Side-chain replacements in a nanobody modelled against a DUF7674 family protein

The starting design was a nanobody (VHH) of 116 residues, set against a largely helical surface of a DUF7674 family protein from Rhodocyclales.

Target sequence: MQTNAEFFRDARSKFPSLTEKADFHHLKYWGETPSEEQDSYSWFESVARALNSEMKREAYVKETRDFFAYVATILGNSSTEVQNCIDVAFVENLFWEVSPTKAGPYWALLPKSLQELYVDFHHRTPL

Starting nanobody: QVQLVESGGGLVQPRGSLRLSCAASGFTFSYYNMSWYRQAPGKEREMVSTIKGDGSKTNYSDSVKGRFTISRDNAKNTVYLHMNSLKPEDTAVYYCNAGSFGRGPWGQGTQVTVSS

A model of the two together, with the target as the first chain:
């Protein structure tokens, strides 16, 4: 995976249900629907926001696991551009406003490589 | 360590203008969207404006559209808020924020007082 545009397209193709959820949050924050040209990086902030919303509802567990595994695979086989998007746009924003009790099951599903990115930035777990 | 330092606040007359600055350090500034929030006494902190890391997109709350302009200078690690046509209801502590959705980190804030 060489560019955020490729990552954006691939994620949206493979995870259409999550895409719909992320697009809702993106529209709410940025005032317009995401475009590949302008939003391939920031859309992943909206993906994290969408997953956090599902964590608060204690829902979407299997789909979240599958997406976490997908992102961890991309992290291991991608350019610095895409790795930065995963780290800053996605992982840093995970678990925001999710209580420790509700975060626990989803943290347990987060691959170690992504957990390390989170802890490297936040200096704590979400638990 | 991440630091955000707001400046440029003060007392200003209605219809006046101010330019706020937020100096950032301790992180790769261009990677982060930057935002201005404000908090008036007894009210919740509310989003004022946001700008993408590369400056390519901005958004504004309805209460400030057409009056305020957010900008950034990635060479100086600084985000700005140019405030025009100020109203008494703009009186608040203004905070800059790194990231999106109001996550943080936050600066200490700068007071803006619009007094008639």
């Amino acid at each position: 995976m060489q560019t955020n545009a490729e990552f954006f397209r691939d994620a949206r193709s493979k995870f259409p249900s999550l895409t719909e959820k992320a697009d809702f949050h993106h529209l709410k924050y940025w005032g317009e629907t995401p475009s590949e040209e302008q939003d391939s990086y920031s859309w992943f902030e909206s993906v994290a926001r969408a997953l956090n919303s599902e964590m608060k509802r204690e829902a979407y567990v299997k789909e979240t696991r599958d997406f976490f595994a997908y992102v961890a695979t991309i992290l291991g086989n991608s350019s610095t551009e895409v790795q930065n998007c995963i780290d800053v746009a996605f992982v840093e924003n995970l678990f925001w406003e999710v209580s420790p009790t509700k975060a626990g099951p989803y943290w347990a599903l987060l691959p170690k490589s992504l957990q390390e990115l989170y802890v490297d930035f936040h200096h704590r777990t979400p638990l | 360590q991440v630091q955000l330092v707001e400046s440029g606040g003060g007392l200003v007359q209605p219809r006046g203008s101010l330019r706020l600055s937020c100096a950032a350090s301790g992180f790769t500034f261009s990677y982060y969207n930057m935002s201005w929030y404000r908090q008036a006494p007894g009210k919740e902190r509310e989003m004022v404006s946001t700008i993408k890391g590369d400056g390519s997109k901005t958004n504004y709350s309805d209460s400030v559209k057409g009056r305020f302009t957010i900008s950034r200078d990635n060479a100086k690690n600084t985000v700005y808020l140019h405030m025009n046509s100020l109203k008494p209801e703009d009186t608040a502590v203004y905070y800059c924020n790194a990231g999106s959705f109001g996550r943080g980190p936050w600066g200490q804030g700068t007071q803006v007082t619009v007094s008639s």

Nothing was measured in a laboratory: every structure and every effect on binding was computed. Residues are numbered sequentially along each chain, not by an antibody scheme.

All three binding loops met the target. In CDR1, Tyr31 and Tyr32 lay against the target's Asn84, Val88 and Glu92, while Asn33 reached its Trp30 and Glu45. In CDR2, Thr50, Lys52, Lys57 and Asn59 gathered around the target's Tyr29 and Trp30, with the lysines also pairing with nearby acidic groups. In CDR3, Phe101 rested on the target's Tyr29, Glu45, Ser46 and Arg49, and Arg103 formed a salt bridge with its Glu92. Each variant was built on, and compared with, the best nanobody so far, called the parent sequence.

The first variant, p.Thr50Ile, was predicted to strengthen binding. In CDR2, threonine had hydrogen-bonded to the target's Tyr29 and packed against both that ring and Trp30. Isoleucine gave up the hydrogen bond but kept the packing, suggesting that a larger nonpolar side chain suited this aromatic pair. CDR3 contacts also shifted, with Ser100 gaining backbone hydrogen bonds to the target's Tyr29 and Arg49. Ile50 was carried forward.

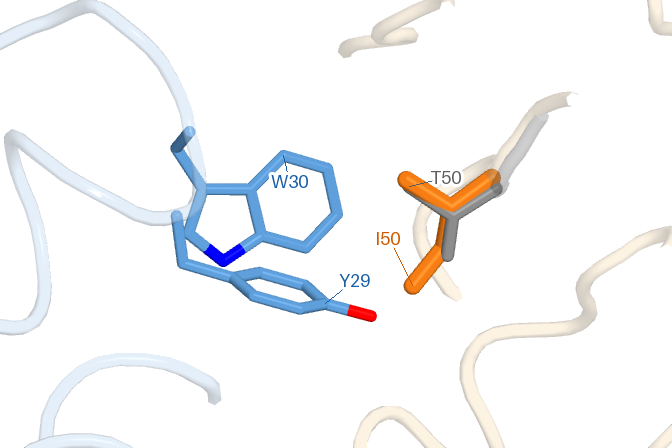
The p.Thr50Ile replacement beside target Tyr29 and Trp30, with the old side chain gray, the new one orange and target residues blue. In every panel, a dashed line is a polar contact in that particular model; the text counts only contacts that most of the models share.

In CDR3, p.Ser100Gly + p.Arg103Phe was predicted to weaken binding greatly and was discarded. Ser100 had hydrogen-bonded to the target's Glu45, while Arg103 had paired with Glu92, bonded to Asn93 and packed against Trp96. Neither new residue could supply those polar side-chain interactions, but no reliable complex emerged to show which loss mattered.

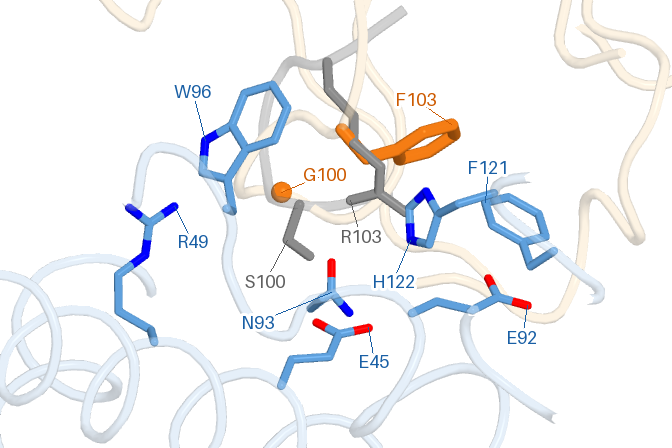
The p.Ser100Gly + p.Arg103Phe replacements, with target residues including Glu45, Glu92 and Trp96.

The variant p.Asn33Met + p.Lys57Leu was predicted to bind far more weakly, and the parent sequence stood. Asn33 in CDR1 had hydrogen-bonded to the target's Glu45, and Lys57 in CDR2 had formed salt bridges with its Glu32 and Asp39. The model could not place the variant confidently, perhaps because nonpolar side chains left these acids without partners.

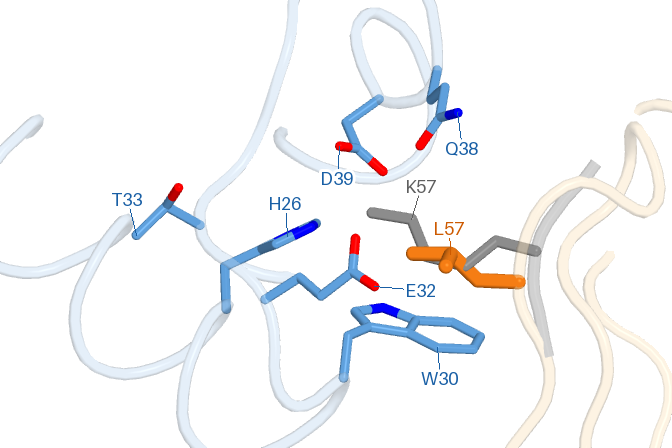
The p.Lys57Leu replacement near target Trp30, Glu32 and Asp39.

With p.Tyr31Ala + p.Arg103Leu, predicted binding weakened sharply, so neither was kept. Alanine removed the CDR1 ring that had rested on the target's Asn84, and leucine removed the CDR3 charge facing Glu92. The binding orientation became uncertain, and either change could have been responsible.

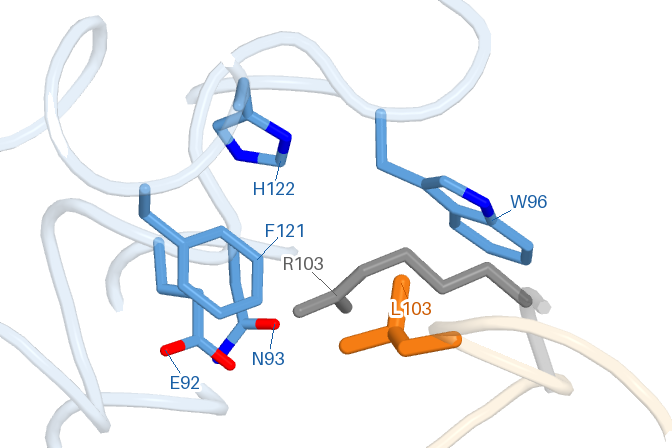
The p.Arg103Leu replacement, laid onto the earlier design's pose, near target Glu92, Asn93 and Trp96.

The combination p.Tyr32Arg + p.Lys52Gln was predicted to bind more tightly. In CDR1, arginine kept tyrosine's packing against the target's Val88 and turned a hydrogen bond with Glu92 into a salt bridge. In CDR2, glutamine exchanged lysine's salt bridge with the target's Asp39 for hydrogen bonds to Asp39 and Ser42, while staying against Trp30. The new charge pair was a plausible source of the gain, although the pair of edits could not be separated here. Both entered the parent sequence.

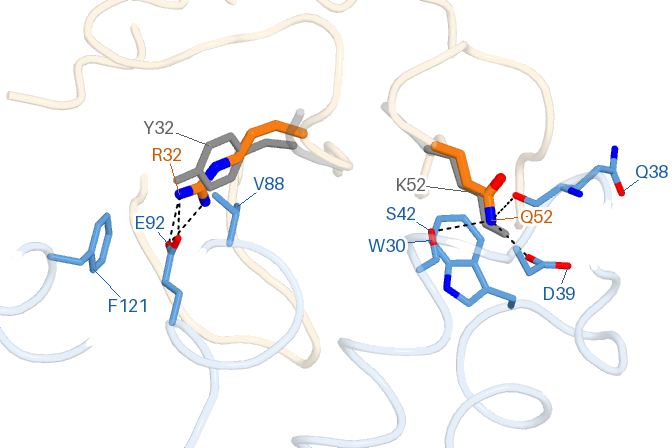
The p.Tyr32Arg + p.Lys52Gln replacements, with target residues including Trp30, Asp39, Ser42, Val88 and Glu92.

The CDR3 variant p.Phe101Leu + p.Arg103Lys was predicted to bind much more weakly and was set aside. Phe101 had spread across the target's His25, Tyr29, Glu45, Ser46 and Arg49, a surface that leucine might cover less well. Lysine kept the charge at 103 but lacked arginine's flat guanidinium group, which can hydrogen-bond in several directions and lie against a ring such as the target's Trp96. Without a dependable model of the complex, these explanations remained tentative.

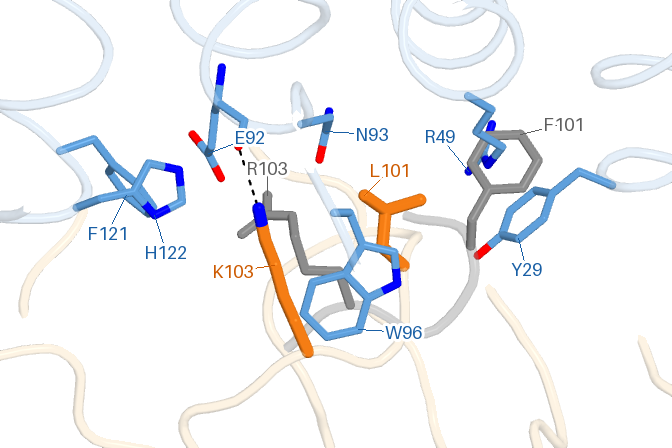
The p.Phe101Leu + p.Arg103Lys replacements, with target residues including Tyr29, Arg49, Glu92 and Trp96.

Next, p.Tyr31Phe + p.Lys57Gln was predicted to weaken binding severely and was dropped. Phenylalanine lacked the hydroxyl of Tyr31, which in this parent hydrogen-bonded to the target's Asn84. Glutamine, though polar, could not reproduce the salt bridges from Lys57 to the target's Glu32 and Asp39. No convincing complex was obtained, leaving the cost of each unresolved.

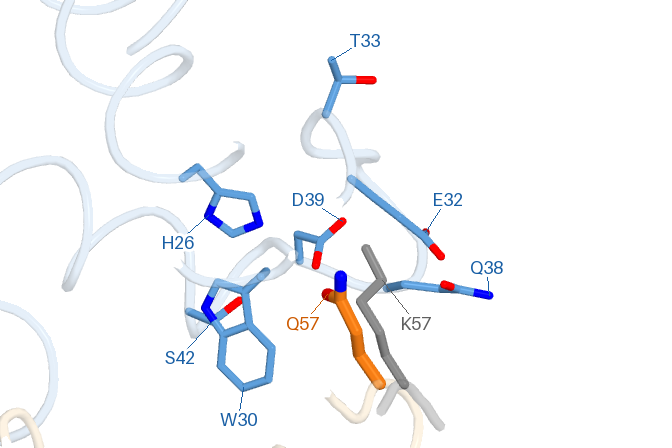
The p.Lys57Gln replacement near target Trp30, Glu32, Gln38 and Asp39.

For p.Ile50Val + p.Gly102Arg, the prediction was far weaker binding, and the parent sequence was retained. Valine shortened the side chain facing the target's Tyr29 and Trp30, while arginine replaced a CDR3 glycine that had only grazed its Trp96. The variant had no settled placement. Since the similarly sized threonine had fitted at 50, added bulk or lost flexibility at 102 was the likelier, though unproven, cause.

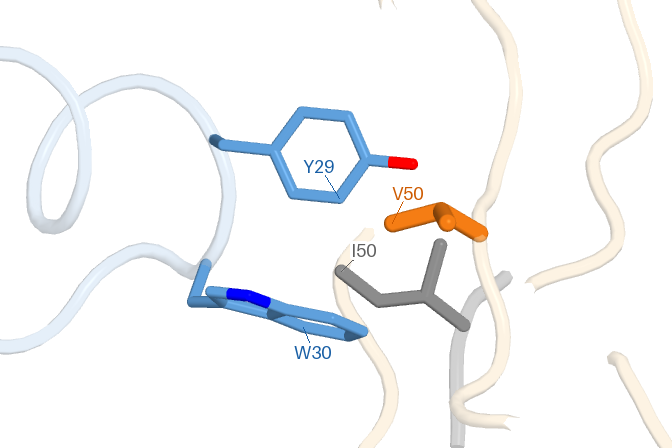
The p.Ile50Val replacement beside target Tyr29 and Trp30.

The variant p.Lys57Arg + p.Ser100Ala was predicted to strengthen binding and became the parent sequence. Arg57 preserved the salt bridges with the target's Glu32 and Asp39, adding packing against Asp39 and a hydrogen bond to Gln38. Its broader charged group appeared well matched to this acidic patch. Ala100 still touched the target's Glu45 but no longer hydrogen-bonded to it, so the serine hydroxyl seemed dispensable.

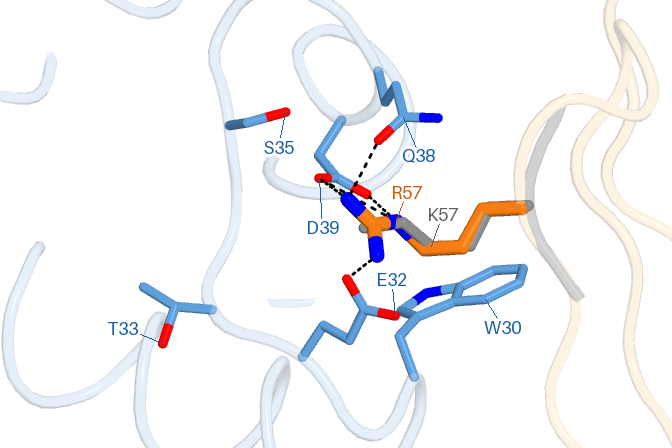
The p.Lys57Arg replacement, with target residues including Trp30, Glu32, Gln38 and Asp39.

On its own, p.Gly104Tyr was predicted to weaken binding greatly and was not adopted. Neither residue at this CDR3 position made steady contact with the target, and the mixed gains and losses elsewhere did not explain the result. Glycine may have allowed a loop shape that tyrosine disfavored.

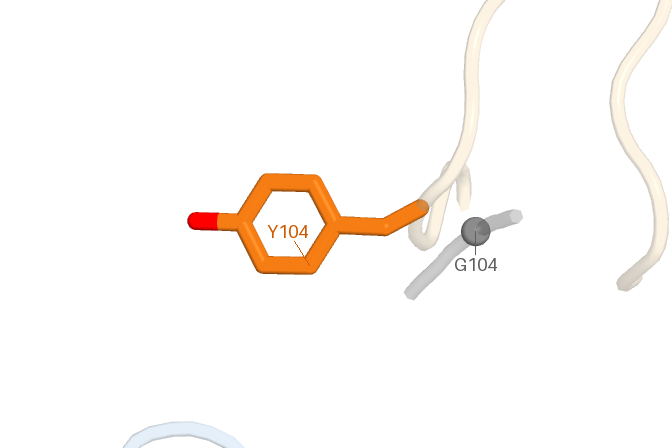
The p.Gly104Tyr replacement, with no target residue close enough to be drawn.

The pair p.Ile50Trp + p.Ala100Arg was predicted to bind far more weakly and was also left behind. Ile50 had fitted against the target's Tyr29 and Trp30, and Ala100 against its Glu45. Both replacements were much larger, so crowding may explain why the model found no trustworthy arrangement, even though arginine offered a charge complementary to Glu45.

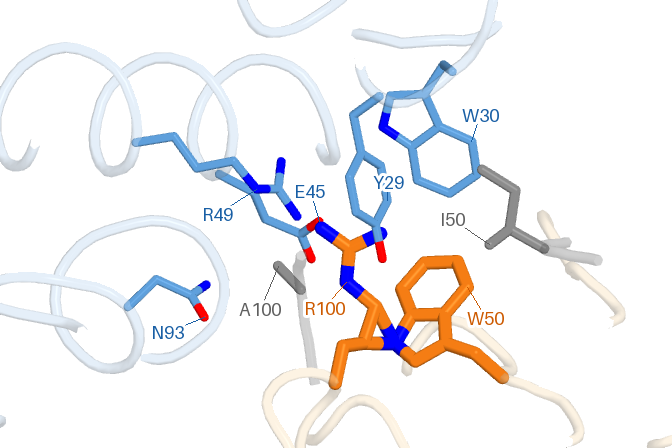
The p.Ile50Trp + p.Ala100Arg replacements near target Tyr29, Trp30, Glu45 and Arg49.

With p.Asn33Gln + p.Asp54Ser, the nanobody was predicted to bind more tightly. The longer amide in CDR1 retained asparagine's contacts with the target's Trp30 and Glu45, lost a hydrogen bond to Ser42, and gained both packing and a hydrogen bond at Tyr29. Position 54 in CDR2 had no consistent target contact before or after, although removing a negative charge could have helped near an acidic surface. Both replacements were carried forward.

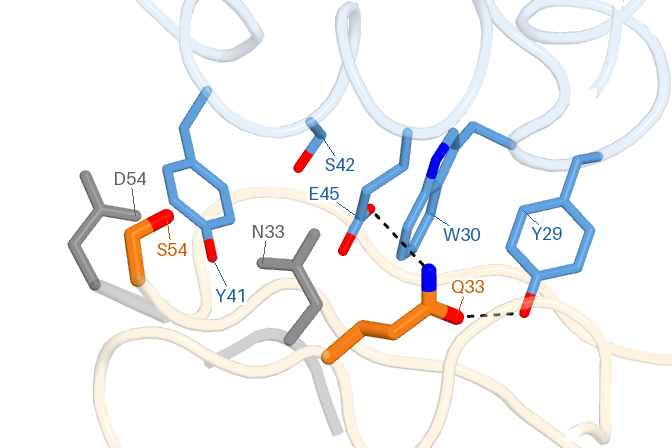
The p.Asn33Gln + p.Asp54Ser replacements, with target Tyr29, Trp30, Tyr41, Ser42 and Glu45.

In CDR3, p.Phe101Glu + p.Arg103Phe was predicted to weaken binding markedly and was rejected. Glu101 formed a salt bridge with the target's Arg49 and touched Trp96, but lost phenylalanine's contacts with Tyr29 and Glu45. Phe103 packed against the target's Asn93, Trp96 and His122, but could not pair with Glu92. The new contacts apparently did not make up for the old ones.

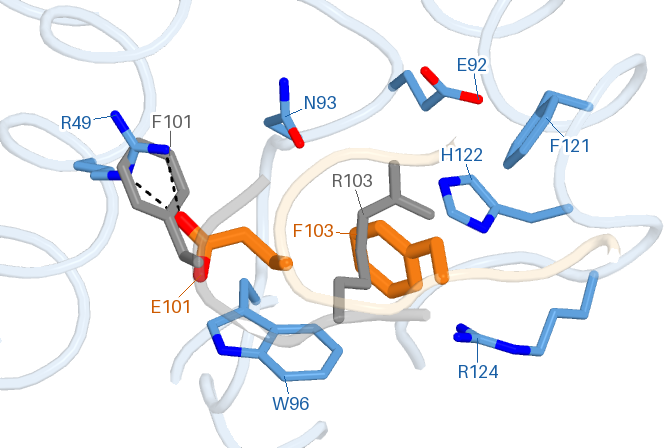
The p.Phe101Glu + p.Arg103Phe replacements, with target residues including Arg49, Glu92, Trp96 and His122.

The variant p.Arg57Lys + p.Arg103Pro was predicted to bind much more weakly, leaving the parent sequence unchanged. Its position on the target could not be established. Lysine at 57 had paired with the target's Glu32 and Asp39 in earlier parents, so suspicion fell mainly on proline, which removed the charge facing Glu92 and would constrain the CDR3 backbone.

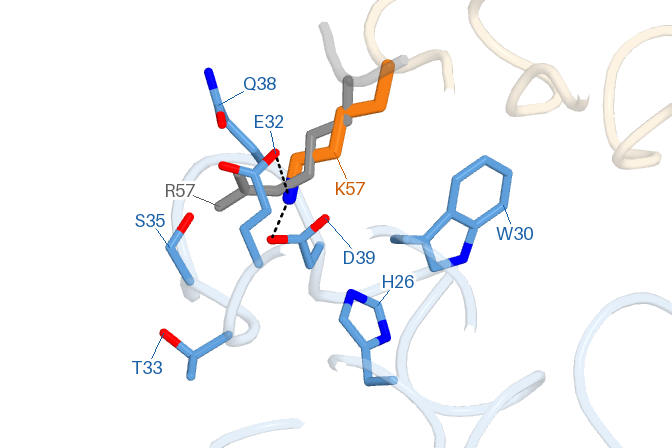
The p.Arg57Lys replacement near target Trp30, Glu32, Gln38 and Asp39.

The single replacement p.Tyr31Asn was predicted to leave binding essentially unchanged, and Tyr31 stayed. Asparagine kept the backbone hydrogen bond to the target's Tyr41, packed against that residue, and hydrogen-bonded to Asn84 where tyrosine had packed. An aromatic ring therefore seemed unnecessary at this CDR1 position.

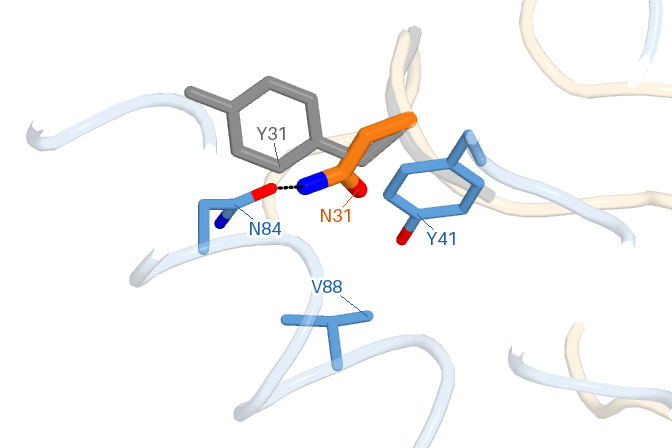
The p.Tyr31Asn replacement near target Tyr41, Asn84 and Val88.

At the neighboring position, p.Arg32Leu was predicted to weaken binding, so arginine remained. Leucine lost the salt bridge with the target's Glu92 and only brushed Val88, against which arginine had packed. This isolated change supported the inference that reach and positive charge were useful at 32.

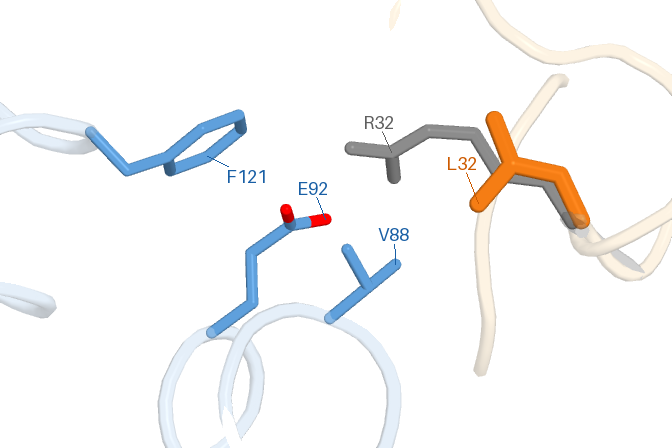
The p.Arg32Leu replacement near target Val88, Glu92 and Phe121.

The combination p.Ser56Tyr + p.Phe101Asp was predicted to bind far more weakly and was not kept. In CDR2, Tyr56 packed against the target's Gln38 in place of a backbone hydrogen bond, and the adjacent Arg57 lost its hold on Gln38. In CDR3, Asp101 paired with the target's Arg49 but left Tyr29 and Glu45, as glutamate had. Again, a salt bridge seemed a poor exchange for the ring's broad packing, although the replacement at 56 may have contributed.

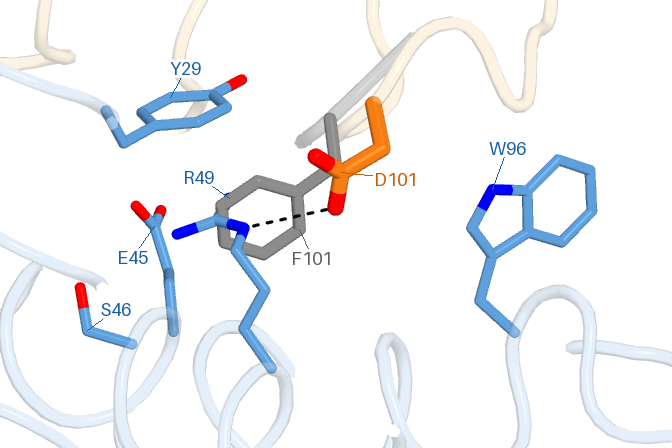
The p.Phe101Asp replacement, with target Tyr29, Glu45, Ser46, Arg49 and Trp96.

The best design carried p.Tyr32Arg + p.Asn33Gln + p.Thr50Ile + p.Lys52Gln + p.Asp54Ser + p.Lys57Arg + p.Ser100Ala. It was predicted to bind far more tightly than the starting nanobody, with a confidently modelled interface.

Final nanobody: QVQLVESGGGLVQPRGSLRLSCAASGFTFSYRQMSWYRQAPGKEREMVSIIQGSGSRTNYSDSVKGRFTISRDNAKNTVYLHMNSLKPEDTAVYYCNAGAFGRGPWGQGTQVTVSS

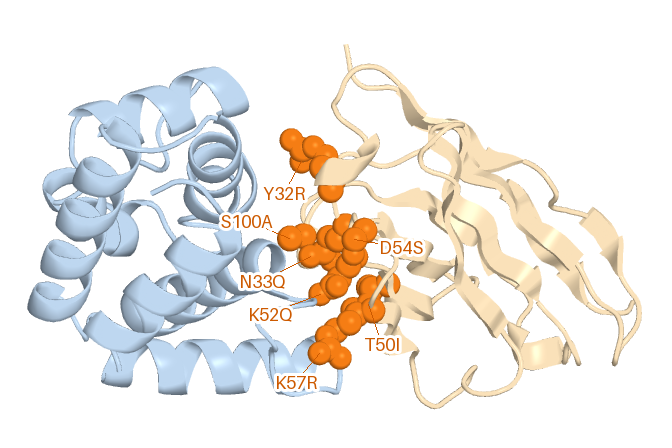
The whole final complex, with the target pale blue, the nanobody pale orange and side chains that differ from the start as orange spheres.

Overall, the predictions favored a binder that enclosed the target's Tyr29 and Trp30 and supplied partners for the surrounding acids. The aromatic pair was best served by a medium-sized nonpolar side chain at nanobody position 50, with amides at 33, 52 and 59 that could both pack and hydrogen-bond. Arginine was favored at 57, facing the target's Glu32 and Asp39, and at 32 and 103, facing its Glu92. Phenylalanine at 101 covered the target's Tyr29, Glu45 and Arg49, while a small residue sufficed at 100 and position 31 accepted either tyrosine or asparagine.

The predictions argued against leucine at 32 and tyrosine in place of Gly104. Less certainly, because the replacements came in pairs, they also discouraged replacing Arg103 or Gly102, removing the charge at 57, adding much bulk at 50 or 100, and trading the ring of Phe101 for a smaller or acidic side chain.